Target, corrinoid adenosyltransferase: MTDEATGVTPPEPKERQGLLIVYTGNGKGKTTAALGLAFRALGHGMKILMIQYIKGKWKTGEKKLADRLAPDIEIRPMGDGFTWDTNNPAQDIATTARIWEVSREAIQSGKYDIVILDEINVVMKLGYLDPQVVVDFLKGRDPRLHVVLTGRGAPPAIIEAADLVSEVQMVKHPFRPDPNRPHKPSRAEGIKAQRGIEF

Starting binder, a nanobody (VHH) of 114 residues: QVQLVESGGGLVQAGGSLRLSCAASGSIDSSNAMGWYRQAPGKQRELVAAIWSNRGAAYADSVKGRFTLSRDNAKNTVYLQMNSLKPEDTAVYYCNVLTLGDYWGQGTQVTVSS

Predicted complex (target, then binder):
């Protein structure tokens, strides 16, 4: 028990105003910040869906955990079908359209307190999804629903529509030489991706 | 419900041009992405061009520079201008509303002779 036994209670959930939240920028931490919101929201009994627009290389620790915590949180990897190797942008629009339709259905379903559209900013930046279509749809959503958009290169229309925008800057990275220390012993090989950090 | 009517196909000599039209009706507006698929005999259907509203068209490499996709949002109609046609462009061409799934018309045949 905390000293909050003095009778102070949190605001009622129906008083909530759903936020449009954007995590963007070139640094690491965008998806991790969204997962941090999910972790906090789970502690308050909220329901979370994450839809992943870009396929990762490995099954991630958060996917493994979400599977054990179903149905309170669900992570849906949906980035299959992009043509990174064969470079067919028309197919990439079609792939994005299917994921966007799933996203729209989820947002309209009334099943979730938070919907996270992971890496959606990337497909908008690449021209596979019209940012204005996204903005116009989100304006009509349940006013209590939180929506989180992640990925580098968030378009100006998305930034203008958002209630909260955080830009994650890359100051230093394990795989890149420090531009301010070009003559130090090299990290040219870089530090490989670490379990629990990158996946 | 969505209904799709393709037109504009035909027989043309290599190097020629055709313009395909697809009129969409029903529950559709400028928020829906549209595209053109083609299917040659014995081959899988492939997406050759796609567009959201009246901008943002993208193309398969095999048609880039030769095909132009445009859209008239007021009429819910997409146009595929096909220039410099080659025999390998011979196929049935289908339009599709990419955001709403499996609505297909009957398609329009394009035949390019050598």
């Amino acid at each position: 028990m905390t000293d909050e036994a003095t009778g102070v209670t949190p605001p009622e959930p129906k008083e909530r105003q759903g936020l449009l939240i954007v995590y963007t920028g070139n640094g690491k931490g965008k998806t991790t910040a969204a997962l941090g919101l999910a972790f906090r929201a789970l502690g308050h009994g909220m329901k979370i869906l994450m839809i992943q627009y870009i396929k990762g290389k490995w099954k991630t620790g958060e996917k493994k955990l979400a599977d054990r915590l179903a149905p309170d949180i669900e992570i849906r990897p949906m980035g299959d079908g992009f043509t990174w190797d064969t470079n067919n942008p028309a197919q990439d629009i079609a792939t994005t359209a299917r994921i966007w339709e799933v996203s729209r259905e989820a947002i309209q379903s009334g099943k979730y307190d938070i919907v996270i559209l992971d890496e959606i900013n990337v497909v908008m930046k690449l021209g596979y999804l019209d940012p204005q279509v996204v903005v116009d749809f989100l304006k009509g959503r349940d006013p209590r629903l939180h929506v989180v958009l992640t990925g580098r290169g968030a378009p100006p229309a998305i930034i203008e529509a958002a209630d909260l925008v955080s830009e994650v800057q890359m100051v230093k990275h394990p795989f890149r030489p420090d531009p301010n220390r070009p003559h130090k012993p090299s990290r040219a090989e870089g530090i490989k991706a670490q379990r629990g950090i990158e996946f | 419900q969505v209904q799709l009517v393709e037109s504009g196909g035909g027989l043309v000599q290599a190097g020629g041009s055709l313009r395909l039209s697809c009129a969409a009706s029903g529950s559709i507006d400028s928020s829906n992405a549209m595209g053109w698929y083609r299917q040659a005999p014995g081959k899988q259907r492939e997406l050759v061009a796609a567009i959201w509203s009246n901008r943002g068209a993208a193309y398969a490499d095999s048609v880039k520079g030769r095909f132009t996709l445009s859209r008239d949002n007021a009429k819910n109609t997409v146009y595929l201008q096909m220039n410099s046609l080659k025999p390998e462009d011979t196929a049935v061409y289908y339009c599709n509303v990419l955001t709403l799934g499996d609505y297909w018309g009957q398609g329009t045949q394009v035949t390019v002779s050598s």

The site is a helical face of the target, including P89, A90, I93, A94, A97 and V133, bordered by a loop carrying Y128, L129 and D130. The nanobody meets it with framework residue L47, CDR2 residues A50, W52 and A58, and CDR3 residues L98 and T99. Numbering runs sequentially along each chain and follows no antibody scheme.

All structures and binding effects described here are computed, so however reasonable they look, none has been measured. Each round alters the reference, the best design up to that point.

## Round 1: W52T

Binder residue W52 lies against target I93, A97, Y128, L129, D130 and V133, and hydrogen-bonds to the backbone of Y128. With threonine in its place, predicted binding is much stronger, and W52T enters the reference.

T52 touches only I93 and Y128, while binder N54 gains a contact with target D130. Removing the bulky indole may let CDR2 settle more comfortably against the target loop. A residue with many contacts is not necessarily a good fit.

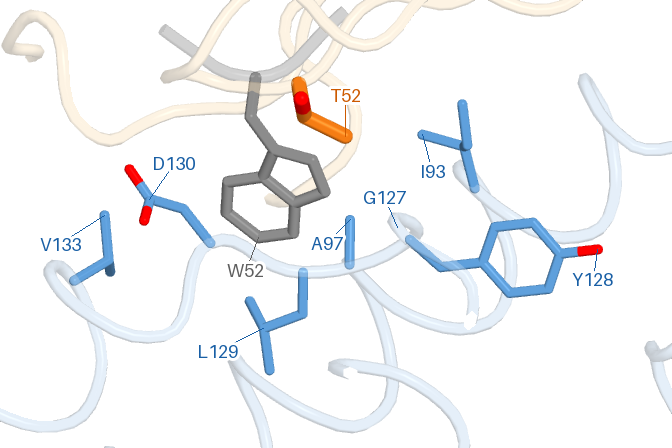
W52T beside target I93, A97, Y128, L129, D130 and V133, with the old side chain gray, the new one orange and target residues blue. Throughout, dashed lines are the polar contacts of just the one model drawn; the discussion ignores those that don't recur across predictions.

## Round 2: S31T

In CDR1, S31 rests against target V133. Substituting threonine leaves predicted binding essentially unchanged, and the reference keeps serine.

T31 makes the same contact. The added methyl group seems to be tolerated without contributing anything.

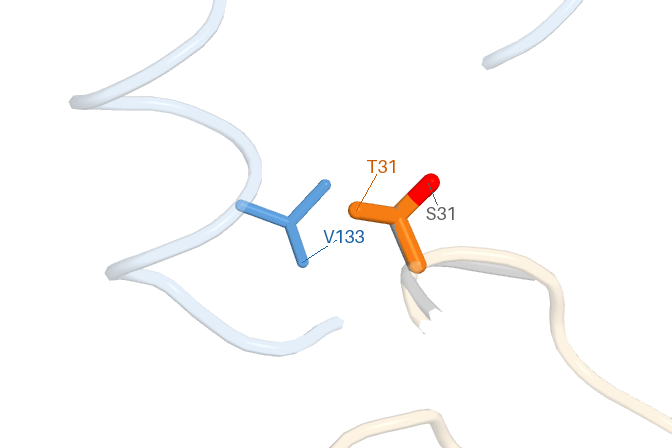
S31T next to target V133.

## Round 3: T52V and S53N

Binder T52 contacts target I93 and Y128, and its neighbor S53 hydrogen-bonds to target D130. Changing them to valine and asparagine makes predicted binding much weaker.

V52 keeps both contacts and adds L129, and N53 still bonds to D130, but binder N54 loses touch with that aspartate. Either the missing threonine hydroxyl or the longer side chain at 53 could disturb the local fit; the pair does not reveal which.

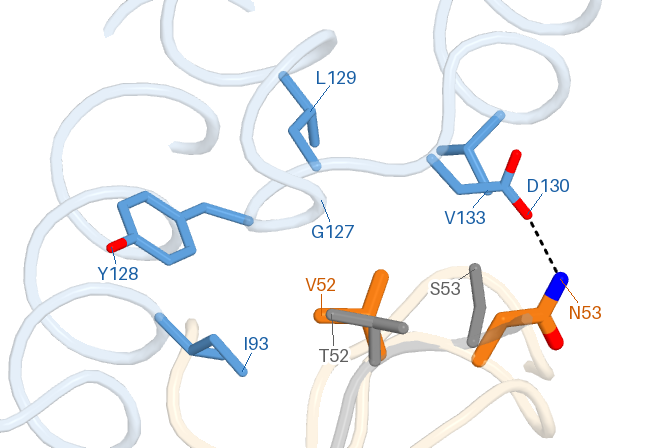
T52V and S53N near target I93, Y128, L129 and D130.

## Round 4: S53V and Y59L

Valine replaces S53, the hydrogen-bond partner of target D130, and leucine replaces Y59, which only grazes target N88, P89 and A90. The variant is predicted to bind far more weakly.

No reliable binding arrangement emerges. Valine cannot donate a side-chain hydrogen bond to a carboxylate, which is a plausible cause, although Y59L may contribute.

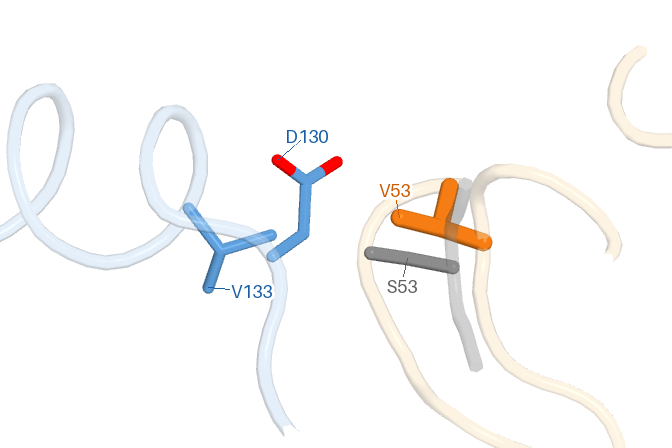
S53V with target D130 and V133.

## Round 5: N54Y

Binder N54 sits against target D130. Tyrosine here gives much weaker predicted binding.

Y54 contacts target G127, D130 and P131, and binder R55 now reaches G127 too. These additions do not explain the loss, though a large ring may suit the exposed acidic loop less well than a compact amide.

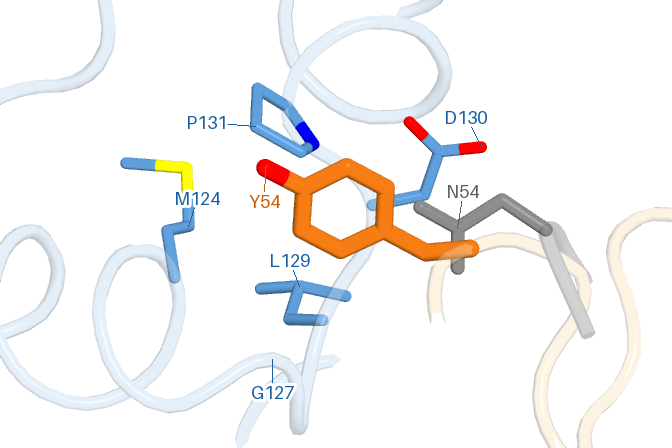
N54Y near target G127, D130 and P131.

## Round 6: A58Q and T99Q

In the reference, A58 touches target P89 and A90, while T99 touches target A97 and E101. When both become glutamine, predicted binding is far weaker.

The nanobody adopts a different pose. Q58 meets A90 and Q91, while Q99 lies against I93 and Y128 and hydrogen-bonds to the G127 backbone; its own backbone bonds to that of D130. One or both longer side chains probably cannot fit the original arrangement, and the new bonds do not compensate.

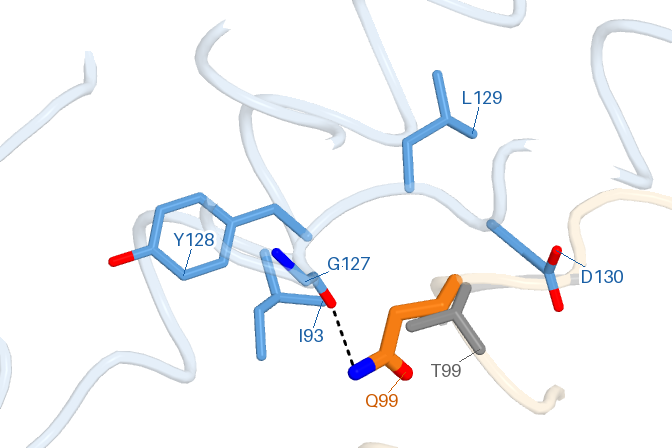
T99Q near target I93, G127, Y128 and D130, with the old binder laid onto the new pose.

## Round 7: Y59V

This round swaps Y59, with its faint contacts to target N88, P89 and A90, for valine. Predicted binding is about the same, so tyrosine stays.

V59 just brushes A90. The aromatic ring appears to add little at this edge of the interface.

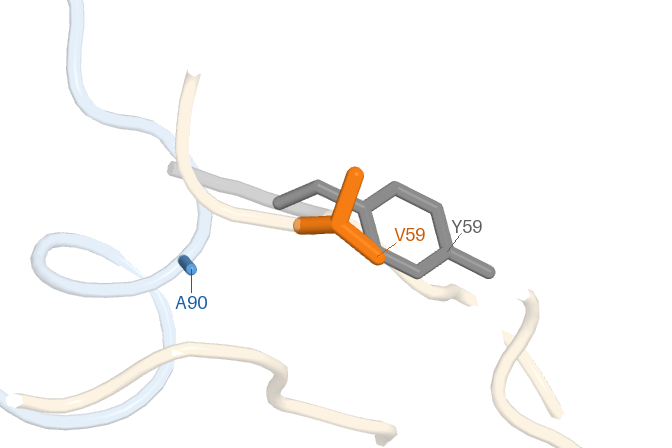
Y59V beside target A90.

## Round 8: A58L and Y59L

Leucine replaces both A58, which rests on target P89 and A90, and the lightly engaged Y59. Much weaker predicted binding follows.

The pose changes, with L58 against A90 and Q91 and L59 making no consistent target contact. Both variants that enlarge residue 58 thus move it from P89 toward Q91. This suggests little room beside the helix, although neither tests the position alone.

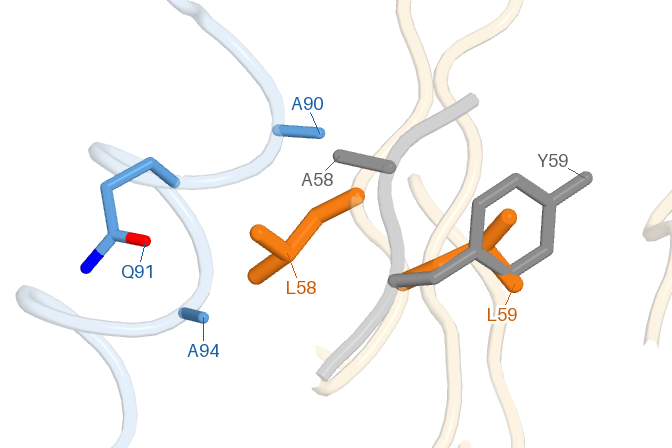
A58L and Y59L near target A90, Q91 and A94, with the old binder laid onto the new pose.

## Round 9: S53K

Lysine takes the place of S53, whose hydrogen bond goes to target D130. Predicted binding becomes much weaker.

The variant finds no dependable placement on the target. Lysine could in principle form a salt bridge with aspartate, but it is probably too long for a spacing that suits serine. This single substitution shows that position 53 is sensitive in its own right.

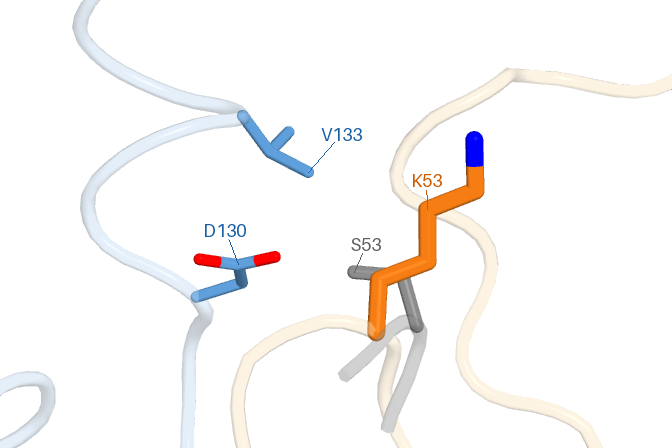
S53K with target D130 and V133, the variant laid onto the earlier design's pose.

## Round 10: A57G and Y59W

Binder A57 has no lasting target contact, and Y59 skims target N88, P89 and A90. With glycine and tryptophan at these positions, binding is predicted to be far weaker.

The modelled complex is too uncertain to assign contacts. Glycine might loosen CDR2, or tryptophan might crowd its surroundings, and the two effects cannot be separated.

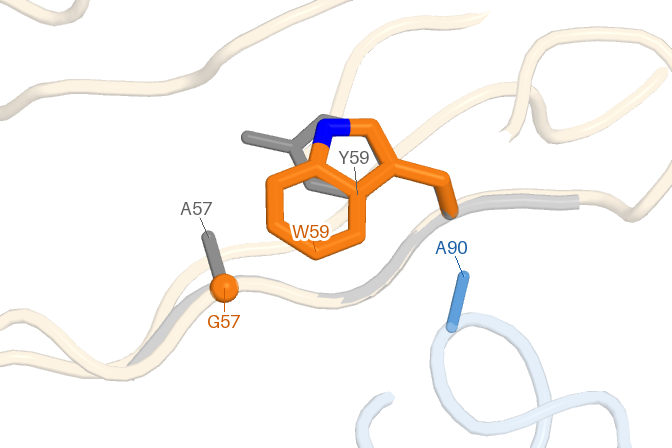
Y59W and A57G with target A90.

## Round 11: N54D and T99L

N54, which contacts target D130, becomes aspartate, and T99, which contacts target A97 and E101, becomes leucine. Together they leave predicted binding much weaker.

No well-defined pose results. In the reference arrangement, D54 would put one negative charge beside another, and L99 would bring a larger, nonpolar group up to a glutamate. Either could be responsible.

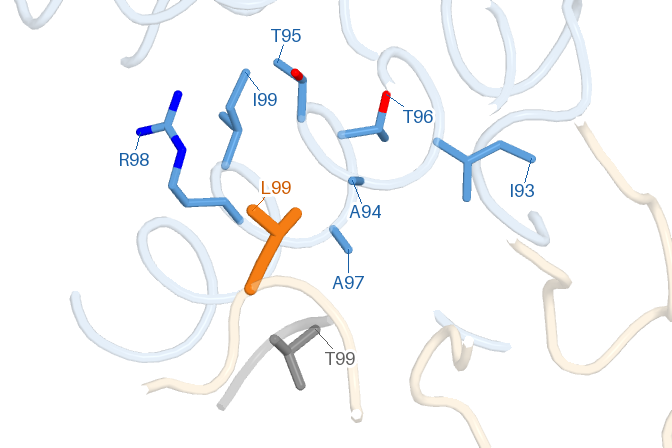
T99L near target I93, A94, A97 and R98, the variant laid onto the earlier design's pose.

## Round 12: Y59F

Phenylalanine removes the hydroxyl from Y59, at the fringe of target N88, P89 and A90. There is no appreciable change in predicted binding, and the reference stands.

F59 remains in slight contact with P89 and A90. As with valine, the result suggests that the interface depends little on tyrosine here.

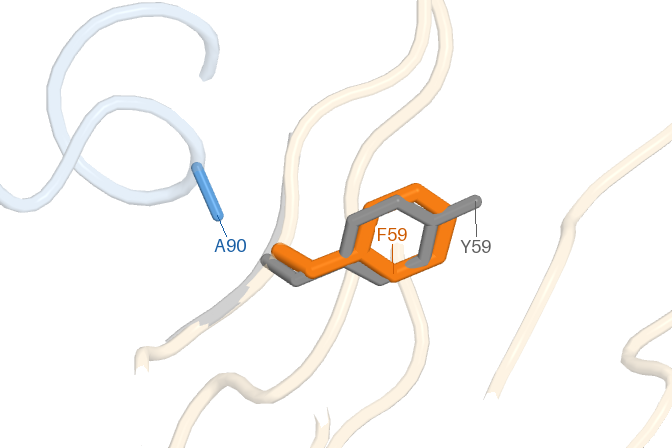
Y59F beside target A90.

## Round 13: S31T and L98T

Threonine replaces both S31, which touches target V133, and L98, which touches target A94. Predicted binding is far weaker than for the reference.

The nanobody has no convincing position on the target. Because S31T alone was neutral, suspicion falls on L98T, which puts a shorter, polar side chain against a nonpolar part of the helix.

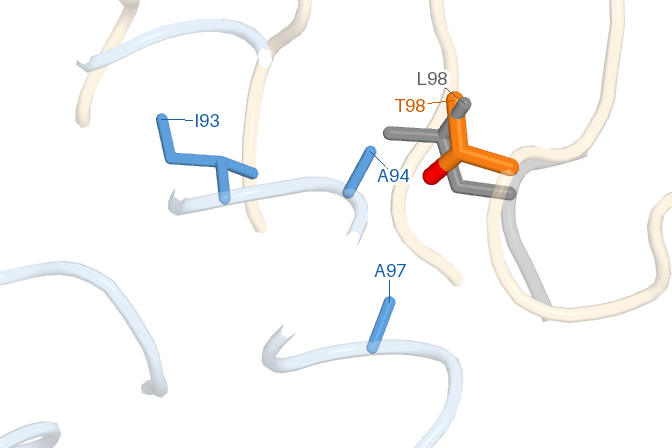
L98T near target I93, A94 and A97, the variant laid onto the earlier design's pose.

## Round 14: T99S and L100V

In CDR3, T99 contacts target A97 and E101, whereas L100 has no persistent partner on the target. Shortening them to serine and valine makes predicted binding stronger, and both substitutions join W52T in the reference.

S99 keeps the contacts with A97 and E101, and V100 now reaches E101 as well. The smaller pair may let CDR3 lie closer to the helix, but neither substitution can be credited alone.

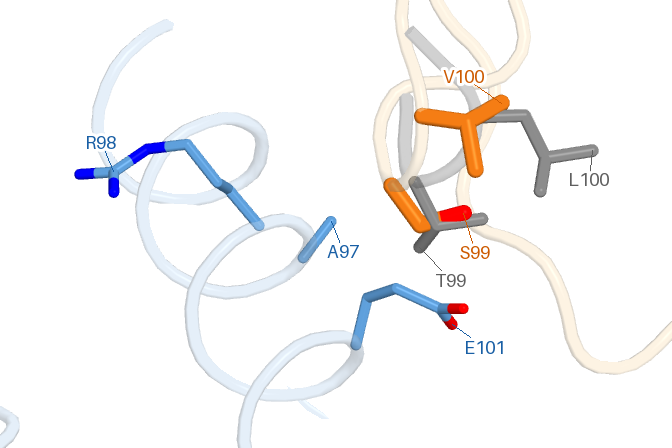
T99S and L100V beside target A97, R98 and E101.

## Round 15: L98T

Binder L98, which rests against target A94, becomes threonine, this time as a single substitution. Predicted binding is much weaker, and leucine is retained.

T98 still touches A94, but binder V100 loses its contact with target E101. Leucine probably both covers the nonpolar helix surface and helps position the rest of CDR3, consistent with round 13.

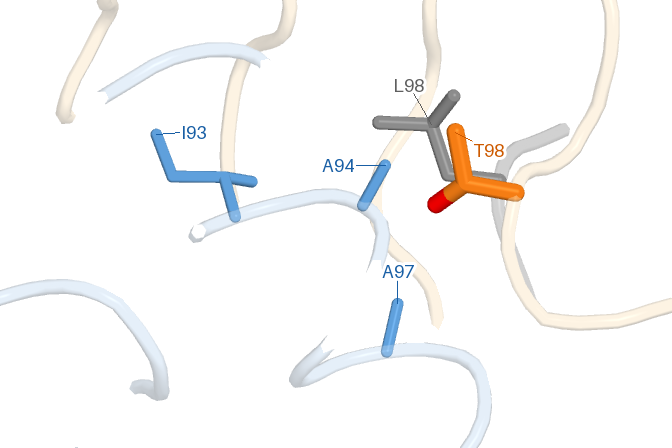
L98T with target I93, A94 and A97.

## The resulting design

The best design overall comes from round 14 and carries W52T, T99S and L100V. Its modelled interface is confident, and its predicted binding is much stronger than that of the starting nanobody.

Final sequence: QVQLVESGGGLVQAGGSLRLSCAASGSIDSSNAMGWYRQAPGKQRELVAAITSNRGAAYADSVKGRFTLSRDNAKNTVYLQMNSLKPEDTAVYYCNVLSVGDYWGQGTQVTVSS

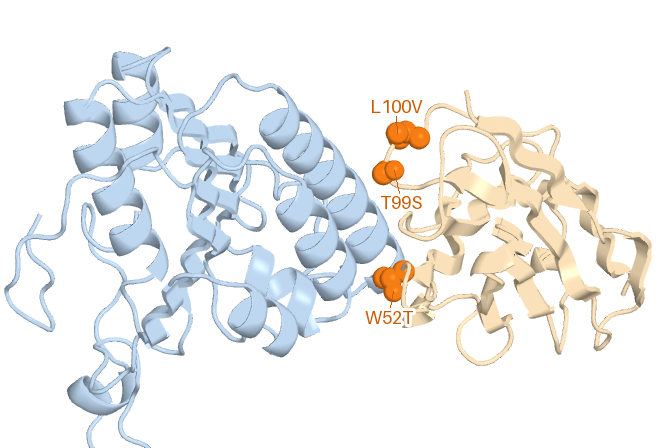
The whole final complex, with the target pale blue, the binder pale orange and the side chains that differ from the start shown as orange spheres.

## What this target wants from a binder

Along the target helix, the predictions favor a close, largely nonpolar fit. Binder L47, A50 and A58 cover target P89, A90 and I93, and L98 covers A94. Leucine is clearly preferred to threonine at 98, and residue 58 probably needs to stay small. Farther along, the compact pair S99 and V100 suits target A97 and E101.

At the target loop, the predictions favor small polar side chains in CDR2: T52 against I93 and Y128, S53 hydrogen-bonded to D130, and N54 beside the same aspartate. Binder position 31 accepts serine or threonine, and position 59 accepts tyrosine, phenylalanine or valine, with little predicted effect.

The predictions argue against tryptophan at 52, lysine at 53 and tyrosine at 54. Paired substitutions also suggest caution with other replacements at 53, a negative charge at 54, and longer side chains at 58 or 99. On this surface, a compact fit that preserves the pose is favored over added bulk.